# Side-chain preferences at a minibinder interface with AUJ17_01800

A tryptophan on a loop of the target, protein AUJ17_01800, was the most distinctive residue of the site, and an 80-residue minibinder gathered side chains from its strands, a loop and a helix around it.

Target sequence: MRLSISEGKYLMTLARRAIFEYIVSGKRIKADKKEGVLCEKRGVFVTLSTHPSHELRGCIGHPLPVMPLAEAVIENARHSAFSDPRFPPVQKDELALIAIEISVLDVPEIIKVKTPLEYPKKIKVGRDGLIVKSGWYSGLLLPQVPVEWGWKEEEFLSQTCAKANLPTGAWKEGKVEILKFSAQIFSEETPGGKVAEKKIQE

Starting binder: MRVPPREAAEKVKEFLEDALESGSAEHLNAFQLFGEPSNVSFELELTGPETVRLRVRSSSGRERVEEMPMRALLSQFQAR

Predicted starting complex, target first:
């Protein structure tokens, strides 16, 4: 089920509150709305970026629909702020300089091919995110990522393999499972400011 | 200012333990690992500043162990 802009704004409020309340009191908040799509199990990523530089500050999420959407946003906002090892924990003063983006995923689907060289034809930059799995390894890139980097489909596949800690050519060799998914993306234009649904464009 | 590697690793380990227990790593299941339809449990141990040992046990008592970079296990939960 697609989210409305008002549902996206509510999720943004939850994400920001989750981080703030954890900083000031260590408390984990709960959603106060439990209706409609907010109760559906969905994959979710919460991305934190510095403003106005737009540099990555944290990005944690669960790609699979293992918990209700509102709960997933709360948990992943907290983890993006405090459990992403690439960055120190977010501080109270810092939060006013952080813009939040929420990516709500549709259920990933396996890409079926007769030969591995068909993969580029089964995906589209600007529409699809990718998950690559092989054995113990898995990696994921959101649909906005290849657009931001100017990648075409083959590069997107190769970079997702690298994200999974696999050789960049692993998708050509037929020993990986590749899934695609789409996302609705809600972003703050400024920290704590106007929330808009981001349209991914080529 | 640098975060001590050990403290940072402990926070990531705690996240990974929670994520694994929630079922978020579905590719690490008993059918894929042991060929049987059963539940699994996870045990995660830091073996270095950037490495972990992941132990997966089936309800039937079968076990597999893999030592890997922490980032390899974390990568599916980082979308950028």
């Amino acid at each position: 089920m697609r989210l409305s802009i008002s549902e996206g704004k509510y999720l943004m409020t939850l994400a920001r509150r989750a981080i703030f309340e954890y900083i000031v009191s260590g408390k984990r908040i709960k959603a106060d709305k439990k209706e409609g799509v907010l109760c559906e199990k969905r994959g979710v990523f919460v991305t934190l970026s510095t403003h106005p530089s737009h540099e990555l500050r944290g990005c944690i999420g669960h790609p699979l629909p293992v918990m209700p959407l509102a709960e997933a946003v709360i948990e992943n906002a907290r983890h993006s702020a405090f459990s992403d090892p690439r960055f120190p924990p977010v501080q109270k003063d810092e939060l006013a300089l952080i813009a939040i983006e929420i990516s709500v995923l549709d259920v990933p689907e396996i890409i079926k091919v007769k030969t591995p060289l068909e993969y580029p034809k089964k995906i589209k930059v600007g529409r699809d995110g990718l998950i690559v799995k092989s054995g113990w390894y898995s990696g994921l890139l959101l649909p906005q990522v290849p657009v931001e980097w100017g990648w075409k489909e083959e590069e997107f596949l190769s970079q997702t393999c690298a994200k999974a800690n696999l050789p960049t050519g692993a998708w050509k060799e037929g020993k990986v499972e590749i899934l695609k998914f789409s996302a609705q993306i809600f972003s703050e234009e400024t920290p704590g400011g106007k929330v808009a649904e981001k349209k991914i464009q080529e | 200012m640098r975060v001590p590697p050990r403290e940072a690793a402990e926070k990531v380990k705690e996240f990974l333990e929670d994520a694994l227990e929630s079922g978020s790593a579905e590719h690490l299941n008993a059918f894929q690992l042991f060929g049987e339809p059963s539940n699994v449990s996870f045990e995660l141990e830091l073996t270095g500043p950037e490495t972990v040992r992941l132990r997966v046990r089936s309800s039937s008592g079968r076990e597999r162990v893999e030592e890997m970079p922490m980032r390899a296990l974390l990568s599916q939960f980082q979308a950028r």

Beyond this residue, Trp136, the binder's first helix lay against target Ile60, His79 and Pro85, while its C-terminal tail reached the acidic Glu101 and Glu148. All structures were modelled, and every binding outcome was predicted from them rather than measured. Each mutant was compared with the parent sequence, the best design up to that point, which was replaced only by a mutant that came out ahead.

## The tail and the tryptophan loop

M68L+R80D changed binder Met68, which rested against target Trp136, and the terminal Arg80, which touched target Leu56, Cys59 and Val145 and formed salt bridges with Glu101 and Glu148. Predicted binding was weaker. Leu68 still met the tryptophan, but Asp80 exchanged the arginine's contacts for a salt bridge to target Arg86. Placing an acid near the glutamates was a plausible cause, although the edits were not separated.

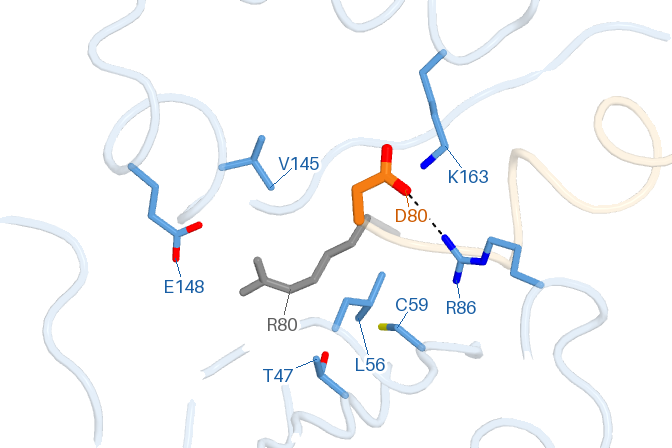
R80D, with the old side chain in gray, the new one in orange and target residues, including Leu56, Arg86 and Glu148, in blue. Here and below, any dashes link polar atoms that lie close in one sampled model; the text goes by what most predictions agree on, which may be fewer bonds.

E66D shortened a glutamate on the binder's third strand that lay against target Trp136. The prediction was essentially unchanged. Asp66 kept that contact and added a hydrogen bond to the tryptophan, while binder Val56 lost touch with it, so small gains and losses may have cancelled.

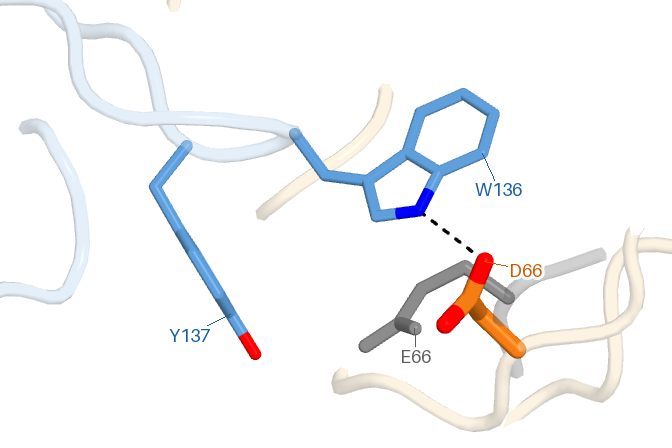
E66D beside target Trp136 and Tyr137.

F77G removed a ring from the binder's third helix, where Phe77 touched target Pro63 and shared a backbone hydrogen bond with Gly61. The edit was predicted to be harmless. The pose shifted, and Gly77 bonded to the backbone of target Leu142 instead, suggesting that the ring was dispensable when the main chain could find another partner.

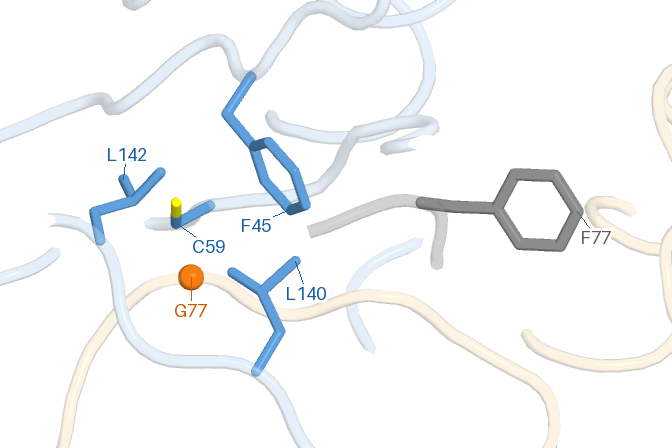
F77G near target Phe45, Cys59 and Leu142, with the old binder laid onto the new pose.

N29P placed proline in the binder's second helix, where Asn29 had made no consistent contact with the target. This mutant came out ahead in the prediction and became the parent sequence. Pro29 only grazed target Gly135 and Ser138, which hardly explained the gain. Elsewhere, binder Val3 and Lys11 acquired contacts, but similar ones had appeared in mutants that did not improve. Proline restricts the backbone and may have steadied the helix beside the tryptophan loop.

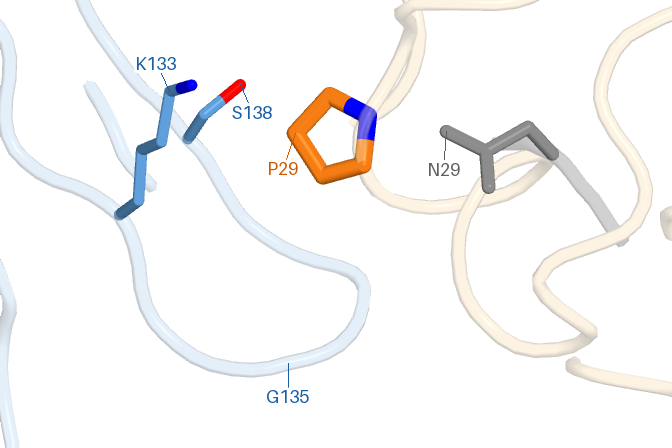
N29P near target Lys133, Gly135 and Ser138, with the old binder superimposed on the new pose.

V56E+R64K altered the binder's second and third strands. Val56 had no persistent target contact in this parent, whereas Arg64 leaned on Trp136. The predicted loss was large, and the complex could not be modelled reliably enough to assign new contacts. A charge at a formerly hydrophobic strand position might have disturbed the fold, or lysine might have been a poor substitute for the flat guanidinium group against the ring.

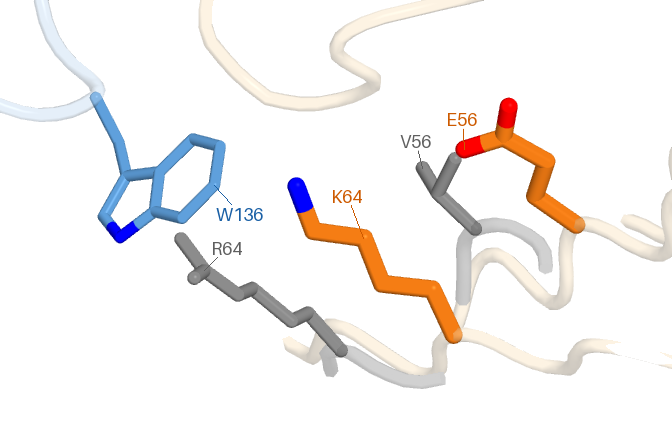
V56E+R64K with target Trp136.

R64P+F77L replaced the same arginine beside Trp136, together with binder Phe77, whose contacts now included target His62 and Pro63. The mutant fell far behind in the prediction. Pro64 still touched the tryptophan and Leu77 retained the backbone bond to Gly61, but the contacts with His62 and Pro63 disappeared at that position. Proline lacks the amide hydrogen used in strand pairing and may have distorted the sheet, though the leucine could also have contributed.

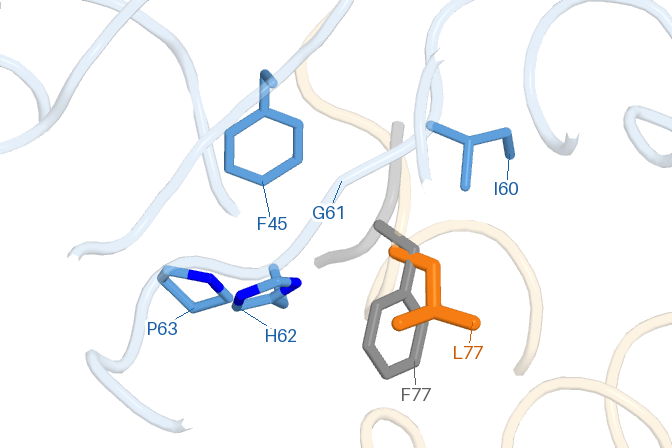
F77L among target Ile60, Gly61, His62 and Pro63.

Q76N shortened a glutamine in the binder's third helix that touched target Pro63 and hydrogen-bonded to Ser138. Predicted binding stayed level. Asn76 preserved the Ser138 bond and reached the backbone of Gly139 while giving up Pro63, so either amide appeared adequate for this polar edge.

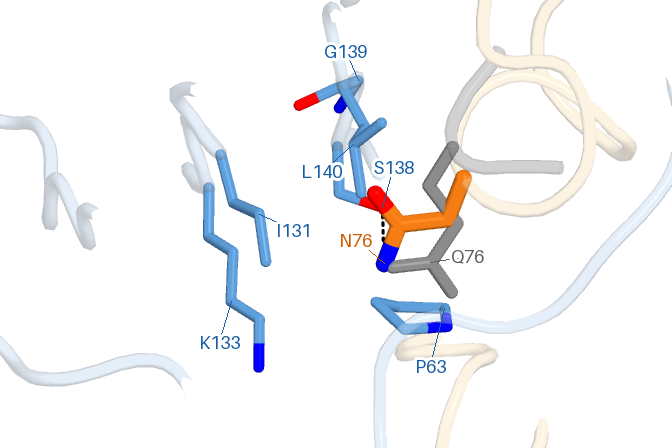
Q76N beside target Pro63, Ser138 and Gly139.

## The first helix

E7L substituted leucine for a binder glutamate that only brushed target Pro89. There was no appreciable predicted gain or loss. Leu7 found no lasting partner, and presumably sat too far from the target for its hydrophobicity to matter.

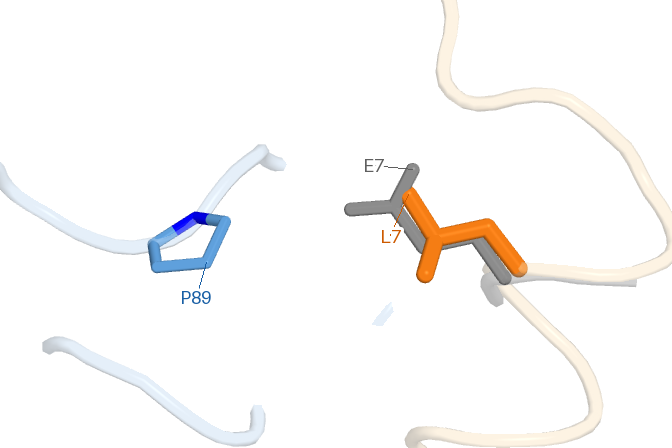
E7L near target Pro89.

F15L exchanged an aromatic side chain for a smaller, branched one where the binder met target Ile60 and His79. Predicted binding was much stronger, and the edit was carried forward. Leu15 kept both contacts and added Ser83. Binder Glu14 gained a salt bridge to target Arg78 and a contact with His79, and binder Arg2 made a backbone bond to Pro85, although Val3 and Val12 of the binder lost contacts. The smaller side chain probably let the helix settle more favorably against the target.

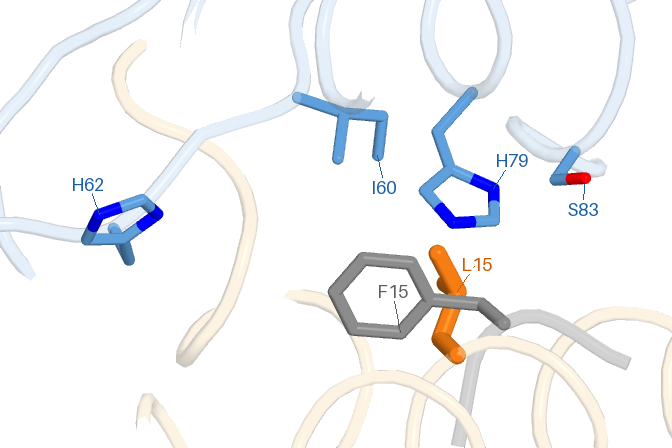
F15L among target Ile60, His62, His79 and Ser83.

## The chain ends and the third strand

R80A truncated the binder's terminal arginine, which lay along target Thr47, Leu56, Cys59 and Val145 and paired with Glu101 and Glu148. The edit was predicted to impair binding. Ala80 retained its backbone hydrogen bonds and still touched Leu56 and Cys59, but lost Thr47, Val145 and the salt bridges. As a single edit, it suggested that the arginine's reach and positive charge mattered beyond what the backbone supplied.

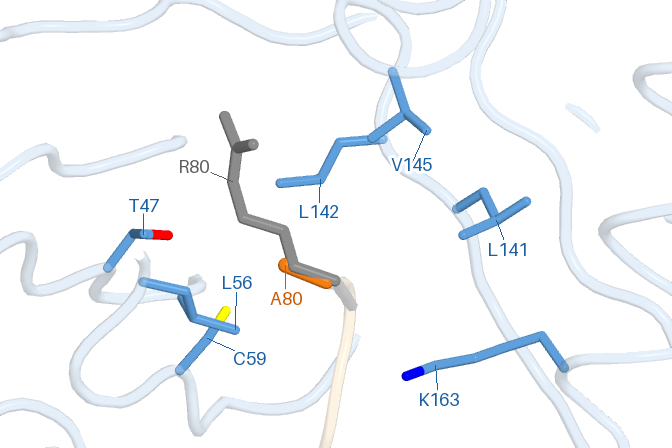
R80A with target Thr47, Leu56, Cys59 and Val145.

E66Q removed the charge from the binder glutamate adjoining target Trp136. The mutant was on a par with the parent sequence in the prediction. Like aspartate before it, Gln66 stayed against the tryptophan and hydrogen-bonded to it, implying that neither the charge nor the added bond was decisive.

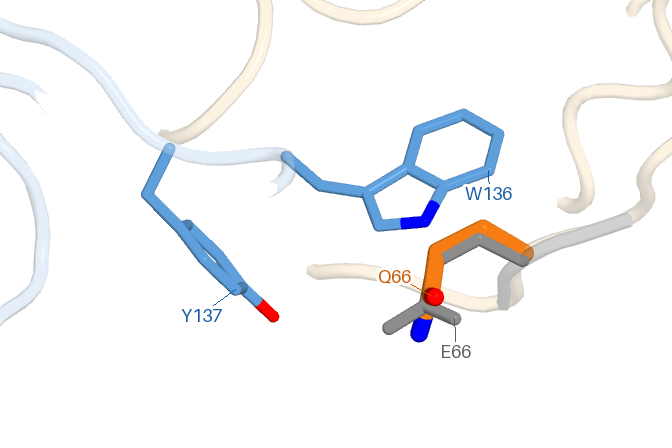
E66Q next to target Trp136 and Tyr137.

R2E+F77N reversed the charge of binder Arg2, which ran along target Pro85 to Pro88, and put an amide in place of Phe77, then in contact with target Ile60. A large predicted loss followed. Glu2 no longer engaged the loop, and Asn77 bonded to the Gly61 backbone but left Ile60. An acid near the loop bearing Asp84, or a polar group on a hydrophobic patch, could each have been costly, and their shares remained unresolved.

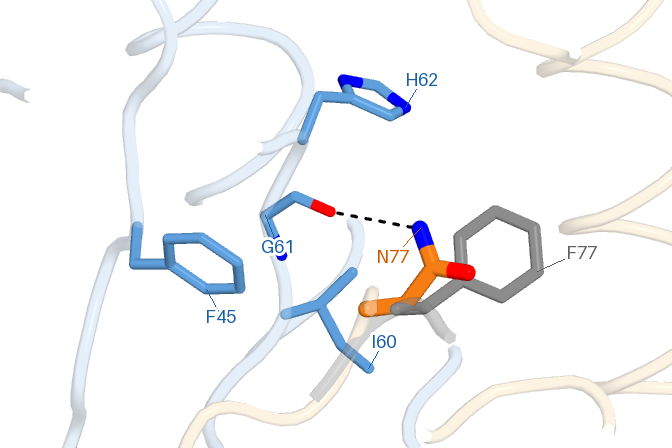
F77N near target Phe45, Ile60, Gly61 and His62.

V12L+Q78S enlarged binder Val12, which by then lacked a regular target contact, and shortened Gln78, which hydrogen-bonded to target Asp84 and touched Arg86. The pair was predicted to improve binding, and both edits entered the parent sequence. Leu12 reached target Pro85, while Ser78 bonded to Lys163 through its side chain and backbone. Better hydrophobic contact with the proline and a well-placed hydroxyl were both reasonable explanations, but neither edit was examined alone.

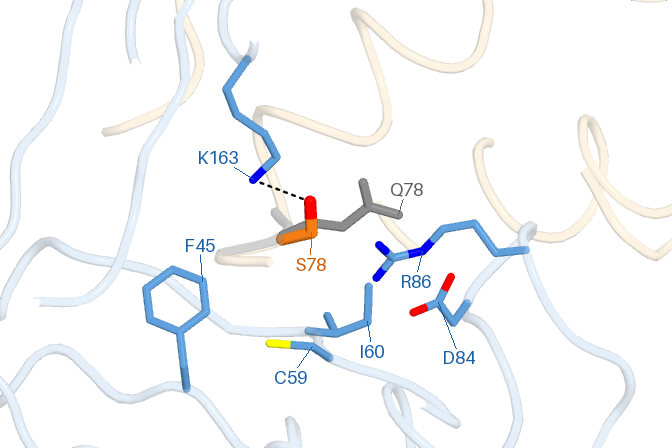
Q78S among target Asp84, Arg86 and Lys163.

## The loops around the site

H27F introduced phenylalanine at a binder loop position where histidine touched target His62, Pro63 and Leu64. It made little difference to predicted binding. Phe27 stayed with Pro63 and Leu64 but not His62, suggesting that either ring could cover this nonpolar surface.

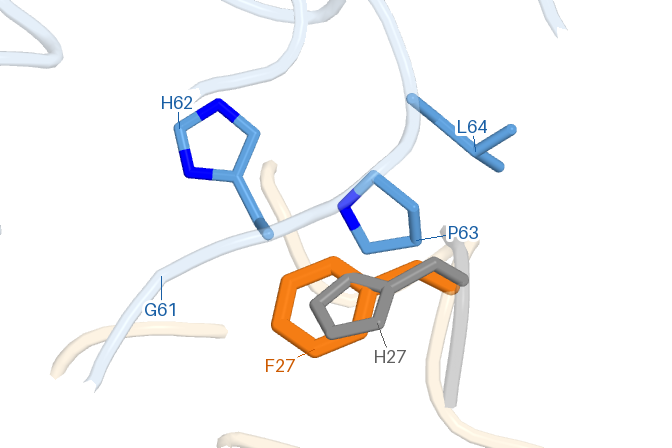
H27F beside target His62, Pro63 and Leu64.

R2W replaced binder Arg2, which now lay against target Arg86 and Phe87 and shared a backbone bond with Arg86. The prediction was again neutral. Trp2 lost that bond but rested on Pro85 and Arg86, where its broad ring may have compensated. A positive charge therefore seemed unnecessary here.

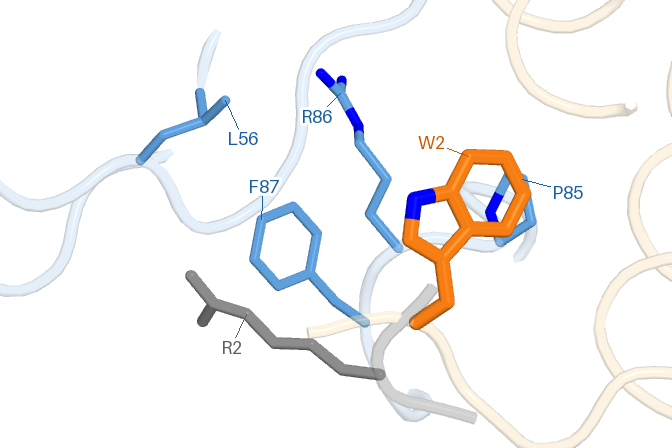
R2W alongside target Pro85, Arg86 and Phe87.

Q76N was then made in the current parent sequence, in which binder Gln76 hydrogen-bonded to the backbone of target Trp136. It was predicted to be neither helpful nor harmful. Asn76 bonded to target Ser138 instead, and binder Ser75 reached that residue's backbone, apparently an even exchange of polar contacts.

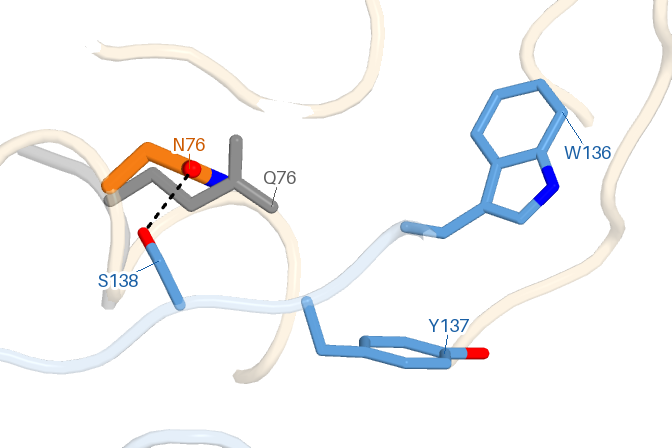
Q76N with target Trp136, Tyr137 and Ser138.

R2H+L74Y changed binder Arg2, beside target Arg86 and Phe87, and binder Leu74, beside Pro85 and Arg86. Predicted binding remained about the same. Both new residues reproduced the old contacts, including the backbone bond at position 2, which was consistent with a loop surface able to accommodate varied side chains.

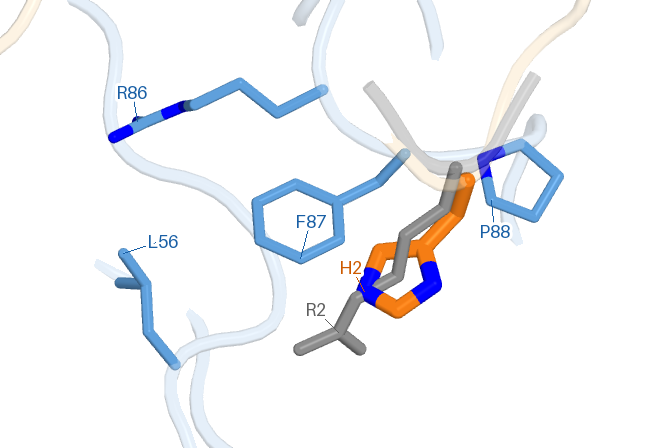
R2H near target Arg86, Phe87 and Pro88.

## The interface as a whole

The best design carried V12L+F15L+N29P+Q78S. Its predicted binding was far stronger than that of the starting binder, and its interface was modelled with confidence.

Final binder: MRVPPREAAEKLKELLEDALESGSAEHLPAFQLFGEPSNVSFELELTGPETVRLRVRSSSGRERVEEMPMRALLSQFSAR

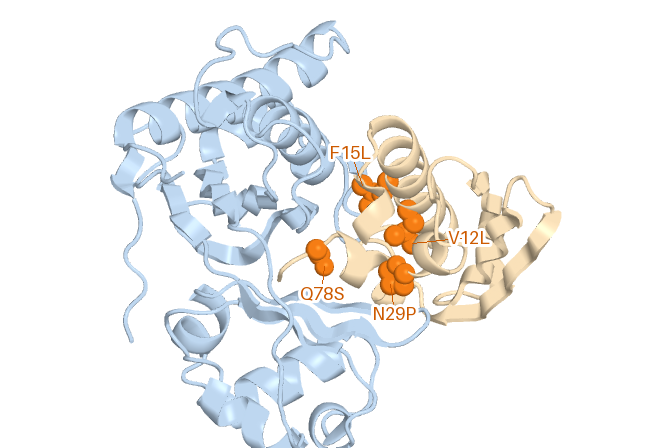
The final complex, with the target in pale blue, the binder in pale orange and side chains that differ from the start as orange spheres.

The predictions favored leucine over phenylalanine at binder position 15, against target Ile60, His79 and Ser83, and proline over asparagine at position 29, beside the tryptophan loop. They also favored the combination of Leu12 against target Pro85 and Ser78 bonded to Lys163. At position 80 they preferred arginine, whose long, positively charged side chain could follow a nonpolar surface and pair with Glu101 and Glu148. Target Trp136 remained surrounded by binder Leu33, Leu54, Val56, Arg64, Glu66 and Met68, although their individual contributions were largely untested.

Binder positions 7, 27, 66, 74 and 76 tolerated the substitutions tried, as position 2 did tryptophan and histidine, and an added hydrogen bond did not guarantee a predicted gain. The predictions argued against alanine at position 80 and, less directly, aspartate. Their strongest warnings came from paired edits, so each remained a suspicion: an acid at position 56 or 2, lysine or proline at 64, and leucine or asparagine at 77, even though glycine there had been tolerated. Overall, they favored a binder that kept its strand residues around Trp136, presented leucines from its first helix and ended in arginine.